# Design review: a minibinder against a DUF2249 domain

The surface covered by this binder was a β-sheet face of the DUF2249 domain-containing protein from a Flavobacteriales bacterium, together with the target's N-terminal segment. It presented a mixture of aromatic, aliphatic and charged side chains.

Target sequence: MALAFKRVDIRGLSSKLATEKLVSSLNNRKKDEPLWLIDDKEPLDCYAYLIQENYLFETFIMSSREYRVFVGWSYN

The 72-residue minibinder met this surface with four strands of its own.

Starting design: MIVRFPIVWVNEGRSELLEVRADDYEAALAEVANEIEAELEEVGGTAYLMVEVEDEETGEVREFAYRFSVPR

The predicted pose of the binder on its target:
């Protein structure tokens, strides 16, 4: 059975705004709802937040301009 | 055809792009789903399979996650 996931598009946003959008989205997502972060570059500041908060995340490089990051749940 | 599926293995904290050769996308999906189910039956845990569906009339691509979970 397919599950809807929350799509968070941060393309074109500054690192600060991108991170704020990610944090807001994580705080507002449904329990057990995966999050799919979409950027045209590697979102390094988002990674810093995810690592700090001990989230499972995995990056898929779909093309040179399409990075997709699966974000699961914090082990905290 | 050869289809590449993003898979996240939650309990191992790892991911992969699995290539599947099949006659069409639905056949490839069924095959990869069976492989995920077999692996989880052996070791337990949760995995996510990322799937893309294109609307033939609009060209819009919708993305879904199939969740597989076997208690351990």
């Amino acid at each position: 059975m397919a599950l809807a996931f929350k799509r968070v598009d941060i393309r074109g946003l500054s690192s600060k705004l991108a991170t704020e959008k990610l944090v807001s989205s994580l705080n507002n997502r449904k329990k057990d709802e995966p999050l799919w972060l979409i950027d045209d570059k590697e979102p390094l500041d988002c990674y810093a937040y995810l690592i700090q908060e001990n989230y499972l995340f995995e990056t898929f490089i779909m093309s040179s301009r399409e990075y997709r990051v699966f974000v699961g749940w914090s082990y905290n | 055809m050869i289809v590449r599926f993003p898979i996240v293995w939650v309990n191992e904290g790892r991911s992969e792009l699995l290539e599947v050769r099949a006659d069409d996308y639905e056949a490839a999906l069924a095959e990869v789903a069976n492989e995920i189910e077999a692996e989880l039956e052996e070791v337990g845990g949760t995995a996510y399979l990322m799937v893309e569906v294109e609307d033939e009339e609009t060209g819009e691509v919708r993305e879904f996650a199939y969740r597989f979970s076997v208690p351990r």

All structures and all gains or losses in binding described here were computed, and none was checked by experiment. Each trial was made on the parent, meaning the best design up to that point.

## The aromatic face of the sheet

Trial 1 put methionine in place of Tyr48, and the variant underperformed in silico. In the parent, this tyrosine on binder strand 3 lay against the target's Pro34, Phe70 and Trp73. The variant could not be placed reliably on the target, so there were no new contacts to explain the result. Tyrosine was retained.

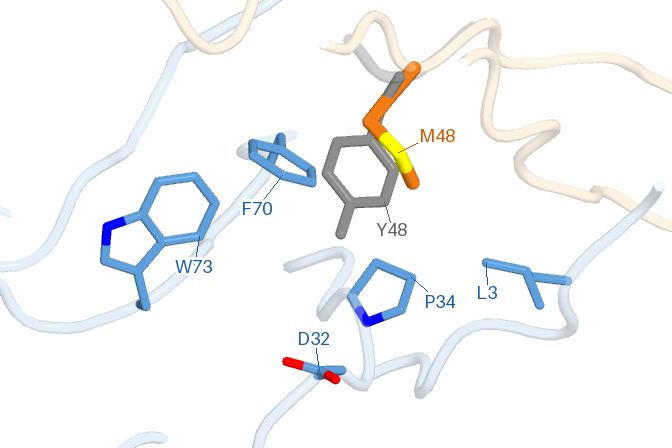
Methionine (orange) in place of Tyr48 (gray), with target residues Leu3, Asp32, Pro34, Phe70 and Trp73 in blue. Here and below, any dashes link polar atoms that lie close in one sampled model; the text goes by what most predictions agree on, which may be fewer bonds.

Trial 2 put phenylalanine in place of Pro6, and predicted binding was greatly improved. The proline, on strand 1, had reached only the target's Phe60, whereas the new ring also met Trp36 and Met62. It probably filled a hydrophobic patch more completely, and removing proline may also have regularized the strand. Elsewhere, binder Ala65 gained packing against target Leu3 as binder Arg67 loosened from it, binder Tyr48 left target Pro34, and binder Glu63 lost its salt bridge to target Arg68. This variant became the parent.

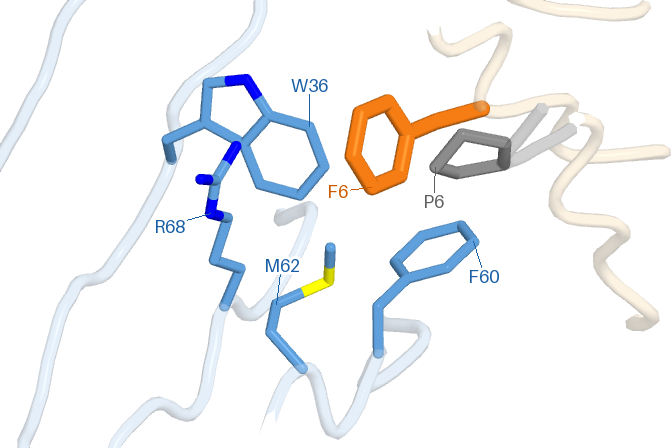
Phenylalanine in place of Pro6, with target Trp36, Phe60, Met62 and Arg68.

## The flanking strands

In trial 3, aspartate in place of Ser15 and isoleucine in place of Phe64 gave a design inferior by the score. Ser15, on strand 2, had hydrogen-bonded to target Glu58. Aspartate still rested against Glu58 and Phe60, but exchanged that bond for a close approach of like charges. On strand 4, Phe64 had only grazed target Phe5, and isoleucine grazed Ala2 and Phe5, while binder Tyr66 lost contact with target Met1. Repulsion was a plausible cause, although the substitutions were not tested separately. Neither was kept.

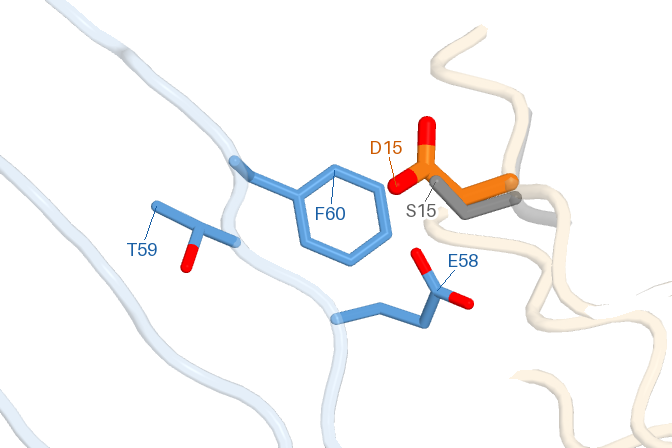
Aspartate in place of Ser15, with target Glu58, Thr59 and Phe60.

With histidine in place of Arg67 in trial 4, predicted binding was reduced. The arginine, on strand 4, had only brushed target Leu3, and histidine made fuller contact with it. The contacts therefore did not explain the decline, and arginine stayed.

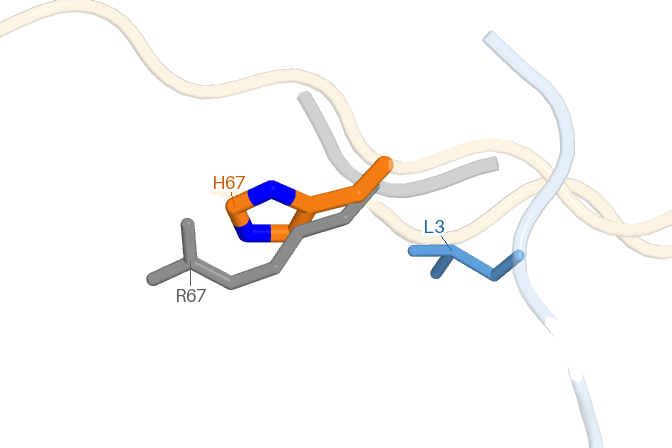
Histidine in place of Arg67, with target Leu3.

## The central strands and the helix behind them

Trial 5 combined isoleucine in place of Arg4 with leucine in place of Phe6, and it underperformed by a wide margin in silico. Arg4, on strand 1, had made only glancing contact with target Met62, while Phe6 had covered Trp36, Phe60 and Met62. No dependable binding arrangement emerged for the variant. Loss of the aromatic ring would fit trial 2, but the substitution at position 4 could also have contributed. Both were dropped.

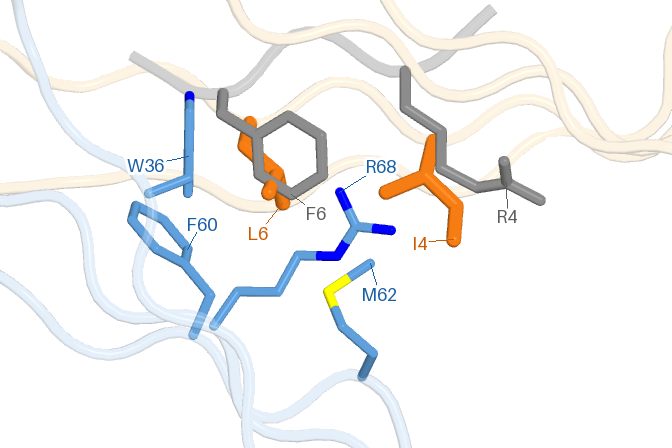
Leucine in place of Phe6 and isoleucine in place of Arg4, with target Trp36, Phe60, Met62 and Arg68.

Phenylalanine in place of Val8, in trial 6, was far inferior by the score. The valine, on strand 1, had fitted against target Glu58, Phe60 and Phe70. The ring kept Glu58 and Phe70 and reached Leu56, but gave up Phe60. Binder Val10, Leu17 and Ala65 also lost their packing against target Leu56, Phe60 and Leu3, respectively, although binder Glu63 regained its salt bridge to target Arg68. These scattered losses suggested that the ring was too bulky and shifted the binder on the sheet. Valine remained.

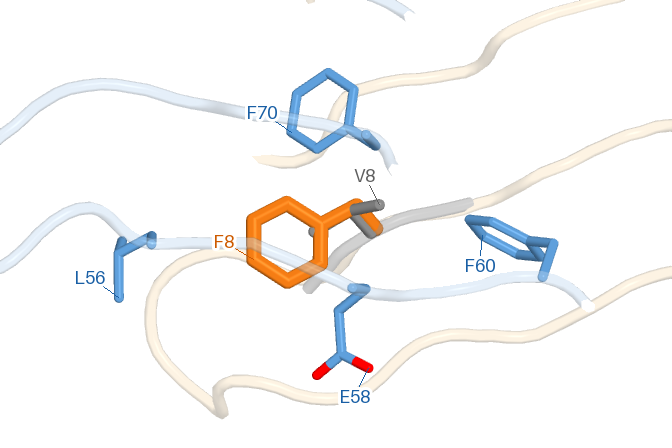
Phenylalanine in place of Val8, with target Leu56, Glu58, Phe60 and Phe70.

Trial 7 put aspartate in place of Val51, and predicted binding was sharply reduced. Val51, on strand 3, had no persistent contact with the target, and the modelled complex of the variant was too uncertain to interpret. Aspartate is a poor strand former and is costly to bury, so it may have disturbed the binder's own fold. The parent stood.

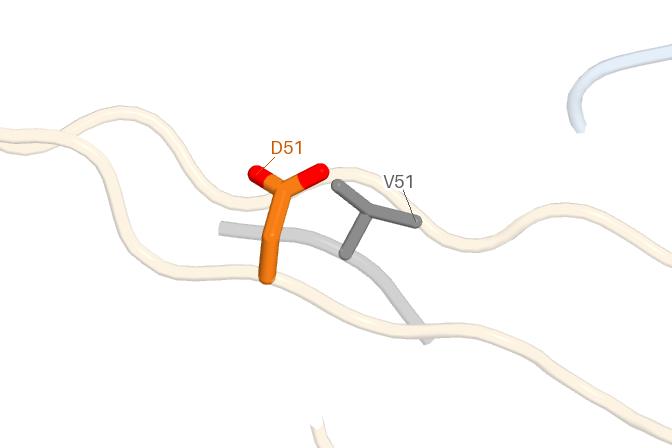
Aspartate in place of Val51, with no target residue near enough to show.

In trial 8, the design with aspartate in place of Asn34 outperformed the parent in silico. Neither side chain at this helix position steadily engaged the target, and the one change at the interface was that binder Ala65 lost its packing against target Leu3. The contacts offered no explanation for the gain. Asp34 was carried forward.

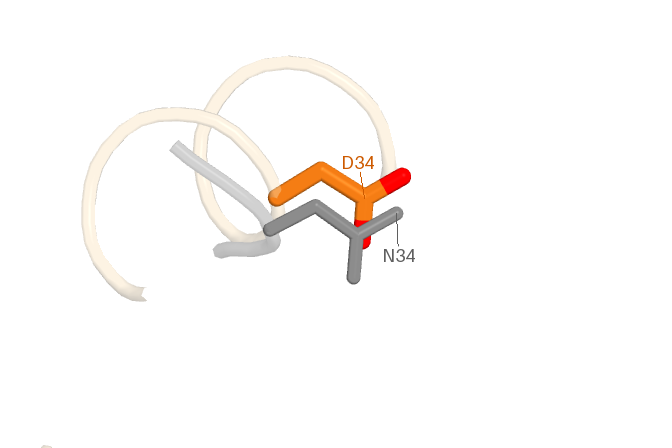
Aspartate in place of Asn34, with no target residue within view.

## The patch around target Phe70 and Trp73

Trial 9 paired valine in place of Ile7 with leucine in place of Tyr48, and predicted binding was greatly reduced. Position 7, on strand 1, only skimmed target Phe60 with either side chain. Leucine preserved the tyrosine's contacts with target Phe70 and Trp73 but not with Leu3. Binder Ala65 recovered its packing against Leu3, while binder Ser15 lost its hydrogen bond to target Glu58. The decline could not be assigned to either substitution alone, and neither was adopted.

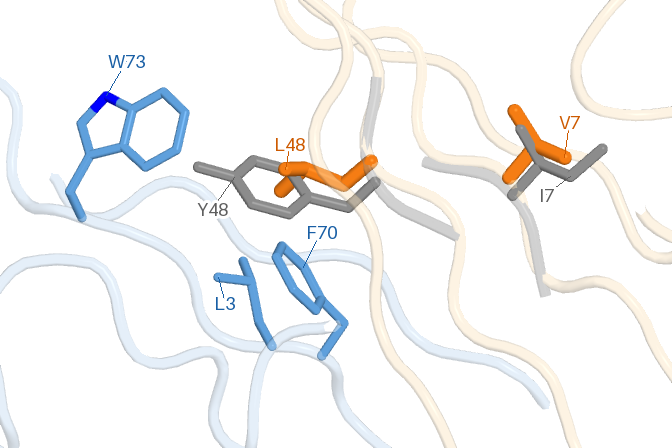
Leucine in place of Tyr48 and valine in place of Ile7, with target Leu3, Phe70 and Trp73.

Serine in place of Tyr48, in trial 10, underperformed heavily in silico. The serine touched target Phe70 but fell short of Leu3 and Trp73. A small polar group probably left too much of this hydrophobic patch uncovered, and a new hydrogen bond from binder Arg67 to the backbone of target Asp32 did not compensate. The parent kept its tyrosine.

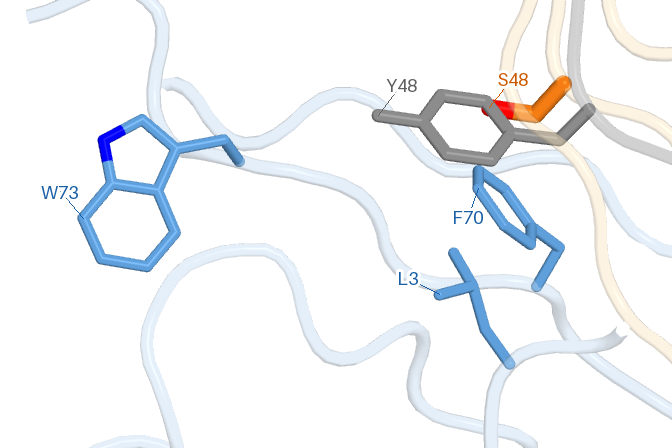
Serine in place of Tyr48, with target Leu3, Phe70 and Trp73.

## The periphery and the target's arginines

Trial 11 put arginine in place of Glu42, and predicted binding was essentially unchanged. This helix position had no lasting target contact before or after, which probably explained why a charge reversal was tolerated. It was not carried forward.

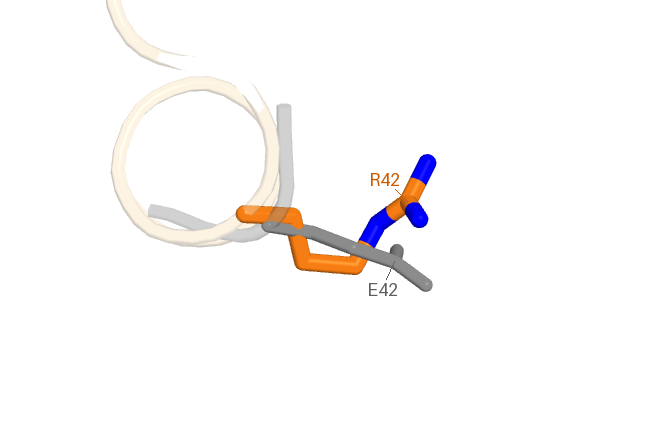
Arginine in place of Glu42, with no target residue close enough to draw.

Threonine in place of Ala22, in trial 12, was about level with the parent by the score. Both residues, on strand 2, lacked any steady hold on the target, and alanine stayed.

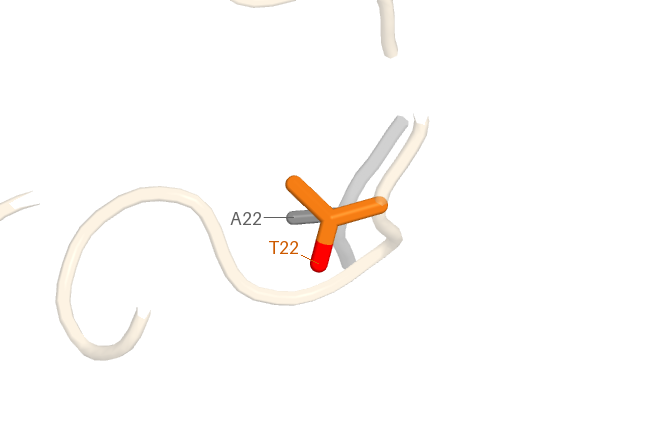
Threonine in place of Ala22, with no target residue nearby.

Trial 13 put aspartate in place of Glu52, giving a design superior by the score. From strand 3, both acids formed a salt bridge with target Arg68. Aspartate is shorter by a methylene group and may have held the charge in position with less flexibility, although the contacts themselves showed no difference. This design became the parent.

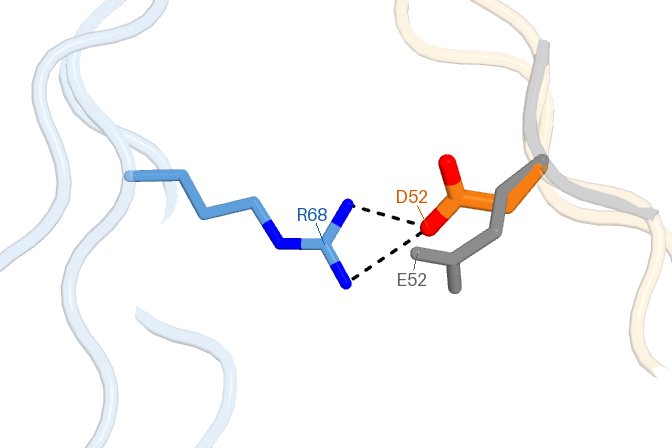
Aspartate in place of Glu52, with target Arg68.

Trial 14 tested threonine in place of Ala22 on the new parent, and the two performed about equally in silico. The position again lay outside the interface, and the substitution was left behind.

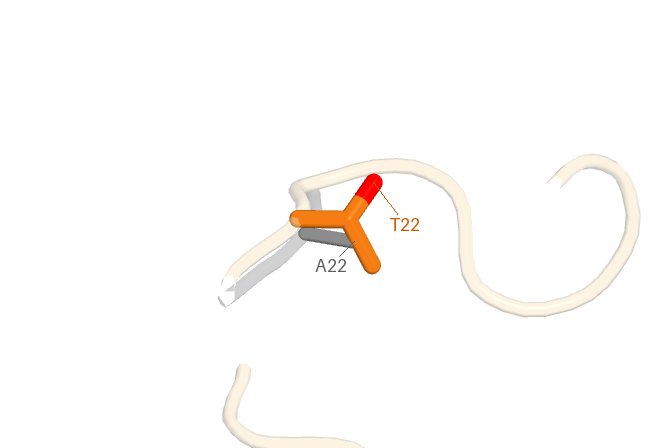
Threonine in place of Ala22, with no target residue in range.

In trial 15, serine in place of Arg14 and alanine in place of Glu63 left predicted binding about the same. Arg14, on strand 2, had made a backbone hydrogen bond to target Glu58, which serine touched only lightly. On strand 4, alanine maintained the contact with target Phe5 but lost the salt bridge to target Arg7. Those polar links therefore seemed dispensable, unless the two substitutions had offsetting effects. The parent was retained.

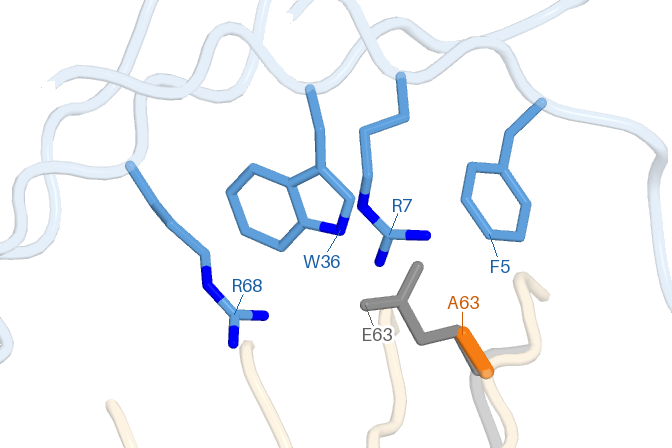
Alanine in place of Glu63, with target Phe5, Arg7, Trp36 and Arg68.

## The surface beside target Trp73

Trial 16 combined isoleucine in place of Leu18 with methionine in place of Tyr48, and predicted binding was improved. Position 18, on strand 2, made no consistent target contact with either residue. Methionine held target Phe70 and Trp73 while releasing Leu3. Binder Val10 gained contact with Trp73, binder Arg67 hydrogen-bonded to the backbone of target Asp32, and binder Arg14 lost its backbone hydrogen bond to target Glu58. Both substitutions were kept.

Methionine alone had underperformed in trial 1, before Phe6, Asp34 and Asp52 were present. Its flexible chain may have suited the altered interface, or Ile18 may have supplied the gain. No variant separated these possibilities.

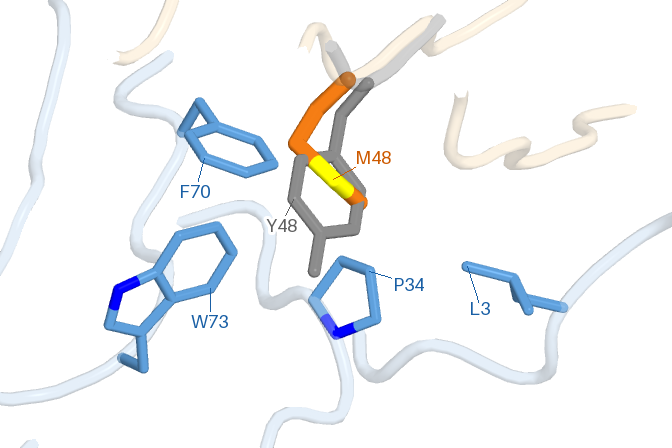
Methionine in place of Tyr48, with target Leu3, Pro34, Phe70 and Trp73.

## The whole interface

The best design came from trial 16 and differed from the start by Phe6, Ile18, Asp34, Met48 and Asp52. It far outperformed the starting design in silico, and its interface was predicted with confidence.

Final design: MIVRFFIVWVNEGRSELIEVRADDYEAALAEVADEIEAELEEVGGTAMLMVDVEDEETGEVREFAYRFSVPR

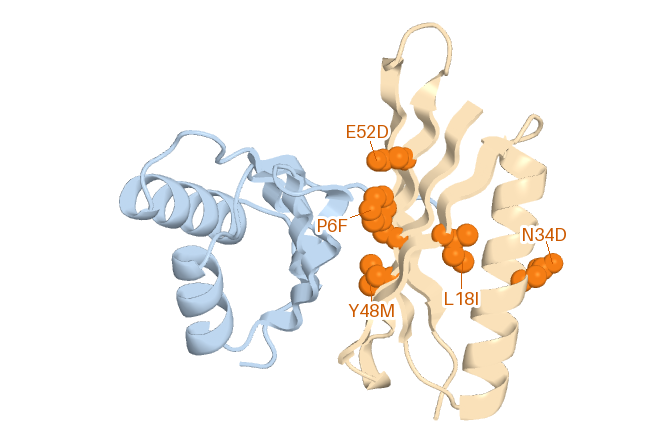
The final complex, with the target in pale blue, the binder in pale orange and the side chains that differ from the start as orange spheres.

The predictions favored closely fitted hydrophobic coverage of the target's sheet. That meant phenylalanine at binder position 6 over target Trp36, Phe60 and Met62, and a compact valine at position 8 against target Phe60 and Phe70. Position 48 did best with tyrosine or, in the final context, methionine across target Phe70 and Trp73. Binder Val10, Leu17 and Met50 completed the packing, and binder Ala65 paired its backbone with target Leu3, though these positions were never varied.

Among polar contacts, the predictions favored aspartate at position 52 opposite target Arg68 and appeared to prefer a neutral hydrogen-bond donor at position 15 beside target Glu58. They also favored aspartate at helix position 34, for no evident reason. They disfavored a bulky ring at position 8, serine at 48, aspartate at 51 and histidine at 67. Leucine at 6 or 48 and an acid at 15 also looked worth avoiding, although that evidence came only from paired substitutions.